Scientist: The target is a phosphoglycerate/bisphosphoglycerate mutase from Acetobacter orientalis. Its site combines a largely hydrophobic helical patch with an acidic loop. The binder is a nanobody, numbered sequentially rather than by an antibody scheme.

Target sequence: MNSIKPTPPIRLVCFAAPLPPEVKQGCFPAAEARVSVKNIEEILDYTNHFYAAEHIILAPDVHIDPPPLSAALAPLTEPALHDRCHGLWHGQNLRSVPQEALARYVREEDFAPPEGETGHQFQARISTWLLQATLHGCTLVVARPPVVRALAVHALGGQSTLTHHLDSEPETATILTHHAGHWRVRQYGARV

Starting nanobody: QVQLVESGGGLVQAGGSLRLSCAASGFLFGLTLMGWYRQAPGKQRELVAAISSGGRTYYGDSVKGRFTISRGNAKNTVYLQMNSLSVEDTAVYYCARILDYLIALVLPELGDYWGQGTQVTVSS

Computed backbone of the complex, before any changes:
């Protein structure tokens, strides 16, 4: 009986995109905003130090400009990897929403902004994507920082409350590996 | 169980220095955003300094150039080196886990304050 072969490791290098300008000014992300990643070749050089990058997956609210030099690394957009939906809070200043509701947003995984996602729903969407994705080799994922954290939470086997214990730092890399049915976090939130 | 224990406060002459420490336990310290806050009598609590898991630092305008935040991940400890102290620095200093960087800047009262704080008193 030797028809079973070891499955090659899957490698996911996740780059947390920069903060959008409105977020730097104390606002929730705008509904249609796309944040630009301007240093994709530096991010690829970083990735290649660990694994040869074979694919790029891009969140729909992130833009890579200029594009990768290699045509073989043309990004594939994954709609499921968008940032947490903030509903009617999109683009609003943090001070313009009720302070009690903002406190619940930060601390309660079952709270949602009006017409938005709860923390639990957001984590479930990202976890479902990772469970259903057909991944092989090394993939560079470029997404908003909360998405990168949610991928790591899934890899740690955690619930959405694990986000209370993890920084969500922009312009960092997180490395996830999958082998023999297990995800591992090799690196979390390293500055690139 | 989660704990933050602030220490290193005390009475100091103006122009002097103090080093505050915050020992953390019960959470993944090396992976979190941490900060120092202070509250003077009759004033709102304010962010003094923050440090990301990756070591990126932020300082409030009134302390920039005088205070330095650092972290010792092997010891699960956050430090605040305070130099050139003035009477306006008199306050209770609190260490906190910060759940969201933007919220820490806008609404500092939403940090996780699990300790009693440490009193810093600067005399003229």
């Amino acid at each position: 009986m030797n028809s079973i072969k070891p499955t090659p490791p899957i490698r996911l290098v996740c780059f947390a995109a920069p903060l959008p300008p409105e977020v730097k000014q104390g606002c929730f992300p705008a509904a249609e905003a796309r944040v630009s990643v301007k240093n994709i070749e530096e991010i690829l050089d970083y990735t290649n130090h660990f694994y040869a990058a074979e694919h790029i997956i891009l969140a729909p609210d992130v833009h890579i400009d200029p594009p990768p030099l290699s045509a073989a690394l043309a990004p594939l957009t994954e709609p499921a990897l968008h940032d947490r939906c903030h509903g009617l809070w999109h683009g609003q200043n943090l001070r313009s929403v009720p302070q009690e509701a903002l406190a619940r947003y930060v601390r309660e995984e079952d709270f949602a902004p009006p017409e938005g996602e709860t923390g639990h729903q957001f984590q479930a969407r990202i976890s479902t994507w990772l469970l259903q994705a057909t991944l092989h080799g090394c993939t560079l994922v470029v997404a908003r920082p909360p998405v990168v954290r949610a991928l790591a939470v899934h890899a740690l086997g955690g619930q959405s409350t694990l986000t209370h214990h993890l920084d969500s730092e922009p312009e960092t890399a997180t490395i996830l590996t999958h082998h023999a049915g297990h995800w591992r976090v090799r690196q979390y939130g390293a500055r690139v | 169980q989660v704990q933050l224990v602030e220490s290193g406060g005390g009475l100091v002459q103006a122009g002097g220095s103090l080093r505050l420490s915050c020992a953390a336990s019960g959470f993944l310290f090396g992976l979190t955003l941490m900060g120092w806050y202070r509250q003077a009598p009759g004033k709102q609590r304010e962010l003094v300094a923050a440090i990301s898991s990756g070591g990126r630092t932020y300082y409030g305008d009134s302390v920039k150039g005088r205070f330095t935040i650092s972290r010792g991940n092997a010891k699960n400890t956050v430090y605040l080196q305070m130099n050139s102290l003035s009477v306006e620095d008199t306050a209770v200093y609190y260490c906190a886990r910060i759940l969201d960087y933007l919220i820490a800047l806008v609404l500092p009262e939403l940090g996780d304050y699990w300790g009693q704080g440490t009193q810093v008193t600067v005399s003229s």

Colleague: The structures and binding effects here are model predictions, so experiments might show something different. CDR3 lies against the helical patch, while CDR1 and CDR2 meet the loop carrying target Asp167 and Glu169. Each variant is built on, and compared with, the incumbent, the best design so far.

Scientist: In CDR3, Leu107 rests against target Gln99 and Leu102. What does Leu107Tyr do?

Colleague: It is predicted to be harmless but no help, so the incumbent stays. Tyrosine touches the same residues, suggesting that its ring adds little to what leucine provides.

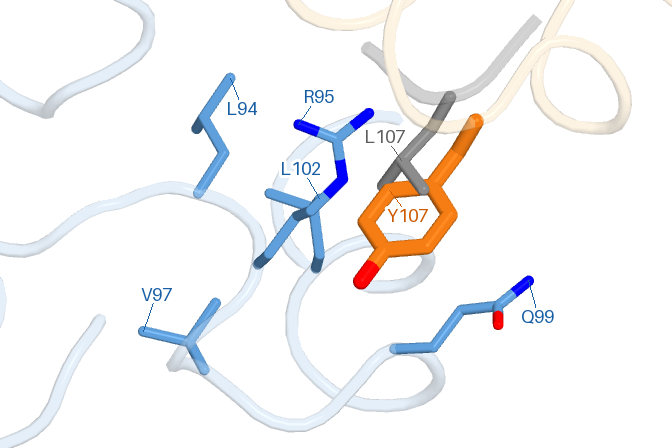
Binder Leu107Tyr, with the old side chain gray, the new one orange and target residues, including Gln99 and Leu102, blue. Only one of the repeated predictions is pictured each time, with dashes for its possible hydrogen bonds; the text follows the consensus of the predictions, so the two can differ.

Scientist: Leu31 in CDR1 contacts target Leu166, and its backbone hydrogen-bonds to that of target Asp167. How does Leu31Ser fare?

Colleague: Predicted affinity falls. The variant cannot be placed reliably on the target, so its contacts are unknown, but serine is probably too small and polar to replace leucine's packing.

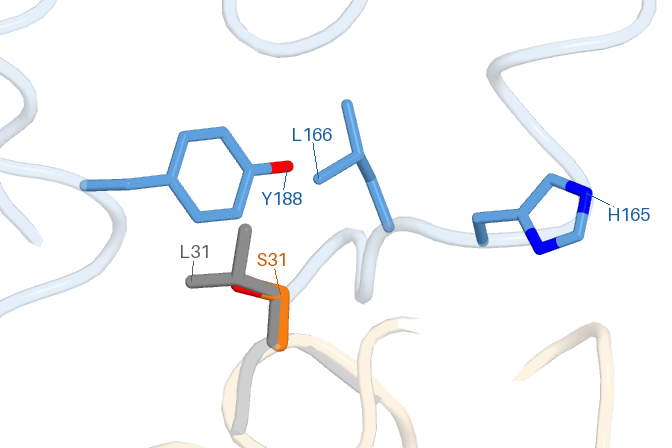
Binder Leu31Ser near target His165, Leu166 and Tyr188.

Scientist: Gly54 in CDR2 hydrogen-bonds through its backbone to target Glu169 and Arg191. What about Gly54Ser?

Colleague: This substitution is predicted to stabilize the complex, and the variant becomes the incumbent. Serine keeps the backbone bond to target Glu169, lies against target Arg191 and offers its hydroxyl to both. Binder Arg56 also gains contact with target Arg191 and a hydrogen bond to the target Glu171 backbone. The richer polar network likely explains the gain.

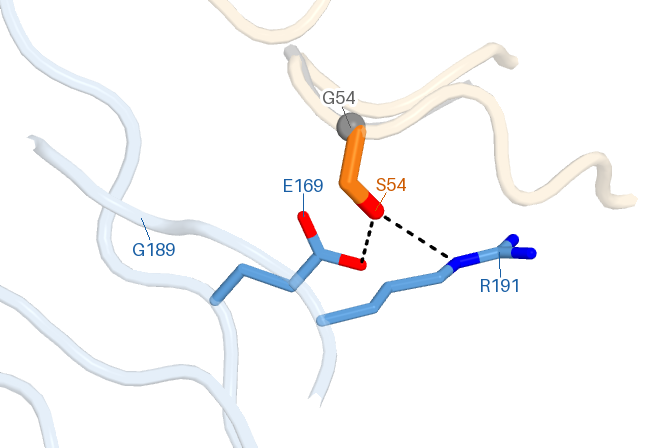
Binder Gly54Ser beside target Glu169, Gly189 and Arg191.

Scientist: Asp112 in CDR3 forms a salt bridge with target Arg107. What happens with Asp112Ser?

Colleague: Predicted affinity holds steady, and aspartate stays. Serine makes no lasting target contact, so the bridge seems to contribute little, perhaps because water competes for both charges.

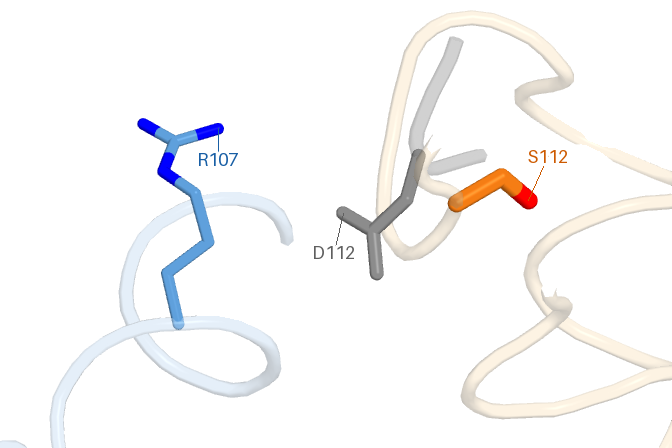
Binder Asp112Ser with target Arg107.

Scientist: Asp100, also in CDR3, has no persistent contact with the target. How does Asp100Gly do?

Colleague: It is predicted to be harmful. Glycine makes no persistent contact either, but others shift: binder Ile103 loses target Leu94, binder Leu107 loses target Gln99, and the salt bridge to target Arg107 goes, despite some new packing elsewhere. Glycine's flexibility may unsettle the shape of CDR3.

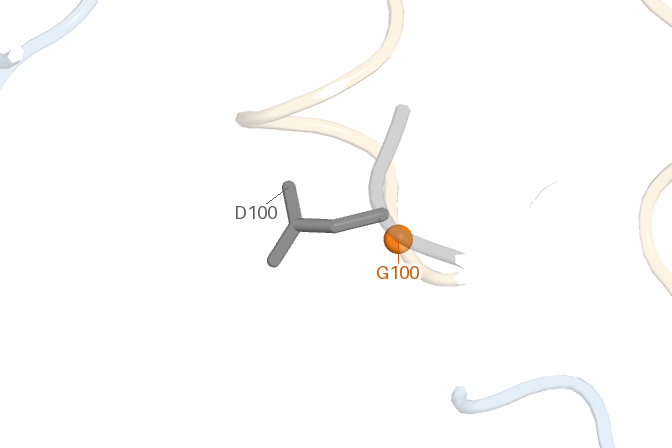
Binder Asp100Gly, with no target residue close enough to draw.

Scientist: The binder's own Leu102, in CDR3, touches target Val23. What comes of Leu102His?

Colleague: Predicted affinity rises, and His102 joins Ser54 in the incumbent. Histidine lies against target Lys24 instead, and binder Leu107 gains contact with target Ala103. A polar side chain may suit this spot beside a lysine better than a purely hydrophobic one.

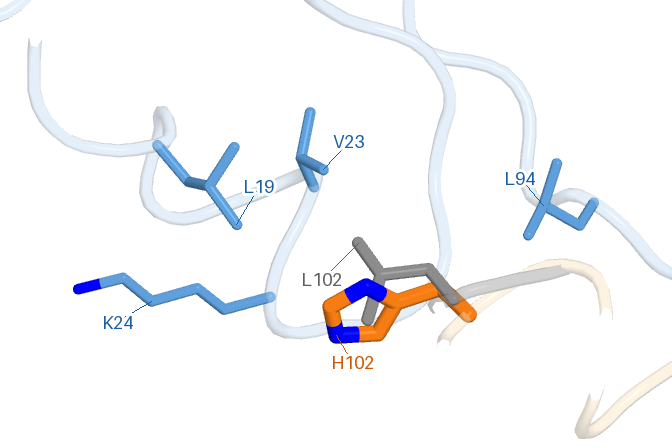
Binder Leu102His near target Val23 and Lys24.

Scientist: Binder Ser54 hydrogen-bonds to target Glu169 and Arg191. What does Ser54Met do?

Colleague: It is predicted to destabilize the complex severely. Methionine reaches target Gly189 and Ala190 but gives up the position's hydrogen bonds, including the backbone bonding that even glycine provides. Its bulk probably pushes this turn out of place.

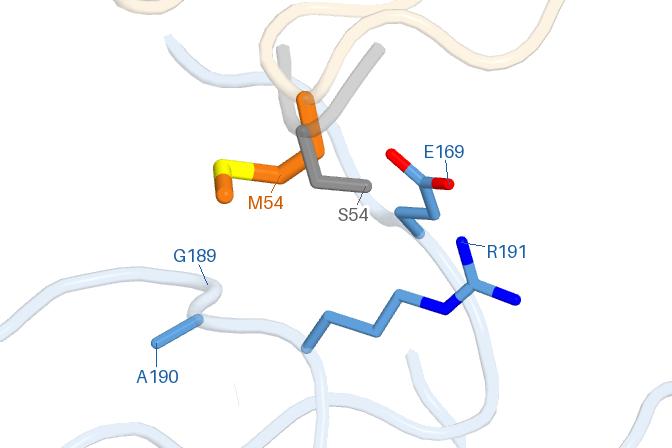
Binder Ser54Met among target Glu169, Gly189, Ala190 and Arg191.

Scientist: Next door, binder Ser53 hydrogen-bonds to target Asp167 and Glu169, with a backbone bond to the aspartate too. And Ser53Val?

Colleague: Predicted affinity falls. Valine still touches target Asp167, but the hydrogen bonds vanish. A branched hydrocarbon likely leaves these carboxylates without a suitable partner.

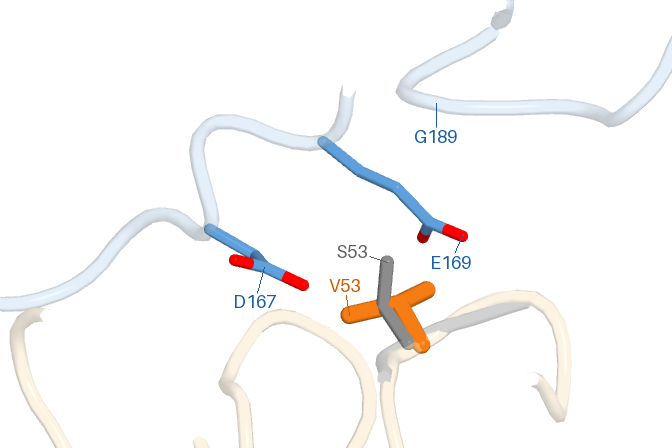
Binder Ser53Val beside target Asp167 and Glu169.

Scientist: Arg56 in CDR2 forms a salt bridge with target Glu169, bonds to the backbone of target Pro170 and Glu171, and lies against the like-charged target Arg191. How does Arg56Tyr compare?

Colleague: This one is predicted to be harmful. Tyrosine retains only the packing against target Arg191, while binder Ser54 loses its own packing there. Arginine's salt bridge and hydrogen bonds apparently outweigh any repulsion.

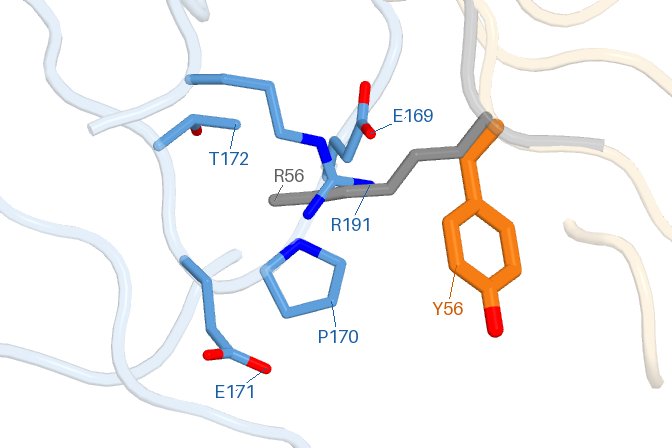
Binder Arg56Tyr with target Glu169, Pro170, Glu171 and Arg191.

Scientist: Ile103 in CDR3 sits among target Leu94, Leu102, Tyr105 and Val106. What follows from Ile103Asp?

Colleague: The substitution is predicted to destabilize the complex. Aspartate leaves that cluster for target Lys24, while binder His102 loses the lysine and binder Val106 loses target Leu94. Burying a charge among hydrophobic residues is costly, which probably drives the rearrangement.

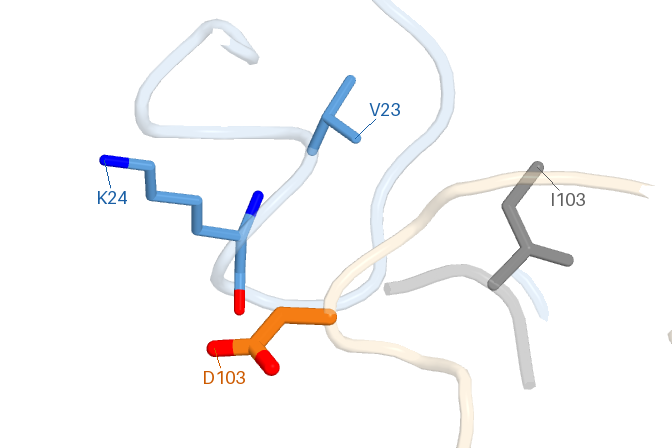
Binder Ile103Asp near target Val23 and Lys24, with the old binder laid onto the new pose.

Scientist: Leu99 in CDR3 contacts target Val106 and His164. What about Leu99Thr?

Colleague: It is predicted to be harmless, though the incumbent stands. Threonine keeps target Val106 but loses His164, and binder His102 gains a hydrogen bond to the target Lys24 backbone. These changes may offset each other.

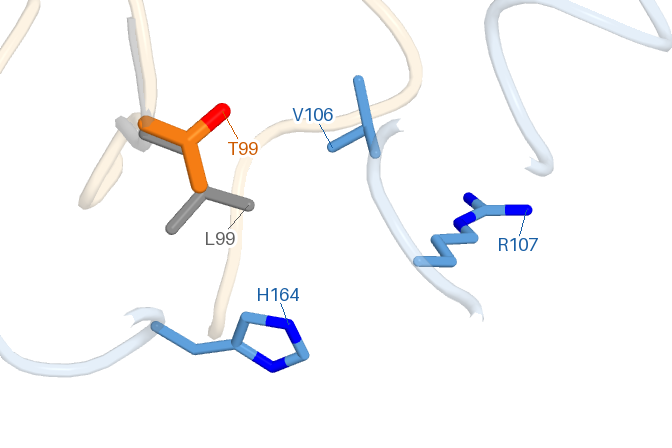
Binder Leu99Thr near target Val106, Arg107 and His164.

Scientist: Binder Leu107 now touches target Gln99, Leu102 and Ala103. What does Leu107Ile bring?

Colleague: Predicted affinity is about the same, so leucine remains. Isoleucine keeps target Gln99 and Leu102 but misses Ala103. Together with the tyrosine result, this suggests that various large, mostly hydrophobic side chains fit here.

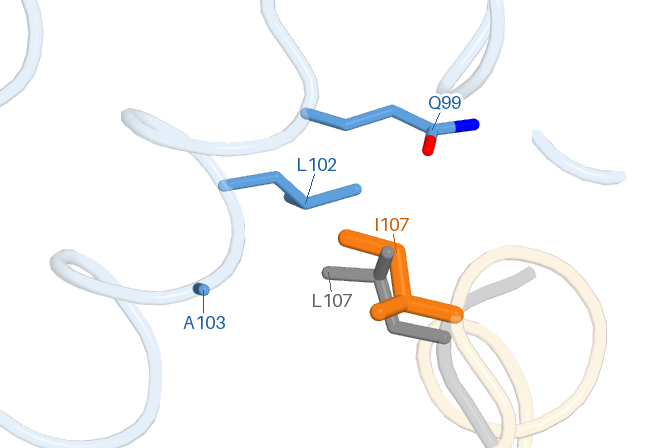
Binder Leu107Ile beside target Gln99, Leu102 and Ala103.

Scientist: Binder His102 leans on target Lys24. How does His102Glu turn out?

Colleague: The change is predicted to be neutral, and histidine stays. Glutamate only grazes target Val23, Lys24 and Leu94, with no salt bridge. Since it matches histidine anyway, polarity may matter more here than packing against the lysine.

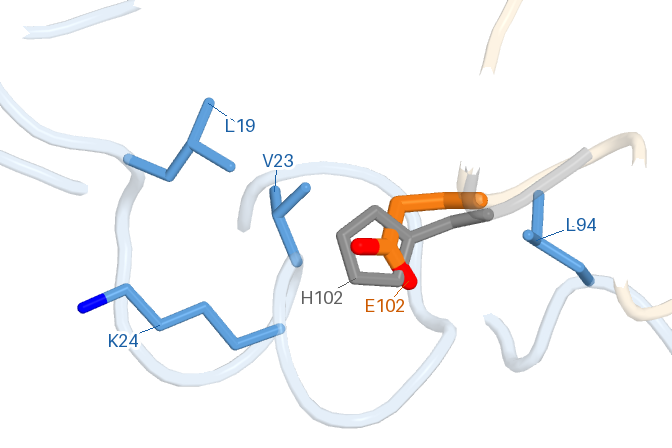
Binder His102Glu near target Val23, Lys24 and Leu94.

Scientist: Leu33 in CDR1 makes only glancing contact with target Asp167. What happens with Leu33Asp?

Colleague: Predicted affinity falls sharply. No trustworthy bound arrangement emerges, so contacts cannot explain the drop. The new carboxylate might repel target Asp167, or leucine might be supporting the binder's own loops.

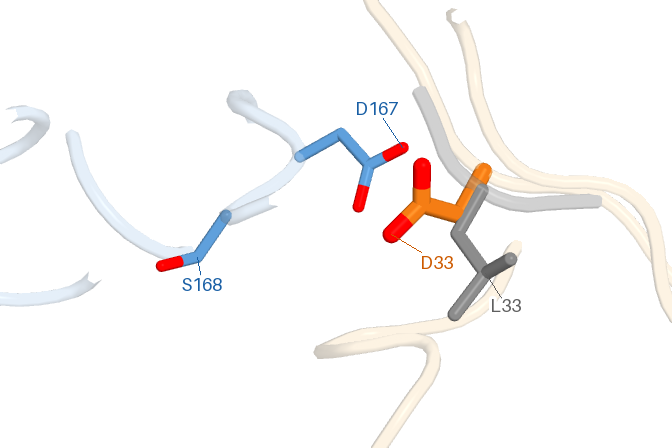
Binder Leu33Asp near target Asp167 and Ser168, with the variant laid onto the earlier design's pose.

Scientist: Binder Leu31 now nestles against target Leu166 and Tyr188, keeping its backbone bond to target Asp167. What does Leu31Ile do?

Colleague: It is predicted to be harmful. Isoleucine keeps the same partners and the backbone bond, so the contacts offer no explanation. Branching closer to the backbone may make for a poorer fit.

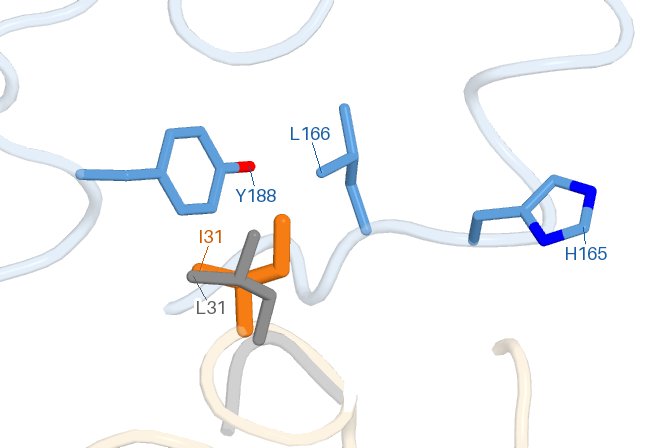
Binder Leu31Ile beside target His165, Leu166 and Tyr188.

Scientist: Which design is best overall?

Colleague: The incumbent carrying Gly54Ser and Leu102His. Its predicted affinity is far above that of the starting design, though confidence in the modelled interface is moderate.

Final nanobody: QVQLVESGGGLVQAGGSLRLSCAASGFLFGLTLMGWYRQAPGKQRELVAAISSSGRTYYGDSVKGRFTISRGNAKNTVYLQMNSLSVEDTAVYYCARILDYHIALVLPELGDYWGQGTQVTVSS

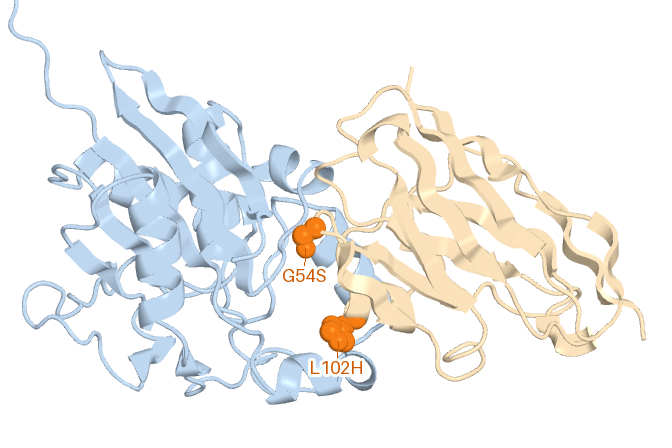
The final complex, with the target pale blue, the binder pale orange and the side chains from Gly54Ser and Leu102His as orange spheres.

Scientist: So what does this target want from a binder?

Colleague: At the acidic loop, the predictions favor hydrogen-bond donors in CDR2: small hydroxyl side chains at binder positions 53 and 54, and arginine at 56 to pair with target Glu169. They also favor hydrophobic anchors, with binder Leu31 against target Leu166 and Tyr188, and binder Ile103 in the helical patch. Binder position 102 does better with a polar residue, while 99, 107 and 112 tolerate the substitutions tried.

On the binder, the predictions argue against nonpolar bulk at 53 or 54, tyrosine at 56, aspartate at 33 or 103, and serine or even isoleucine at 31. They also favor keeping binder Leu33 and Asp100, a reminder that residues with little or no target contact can still matter.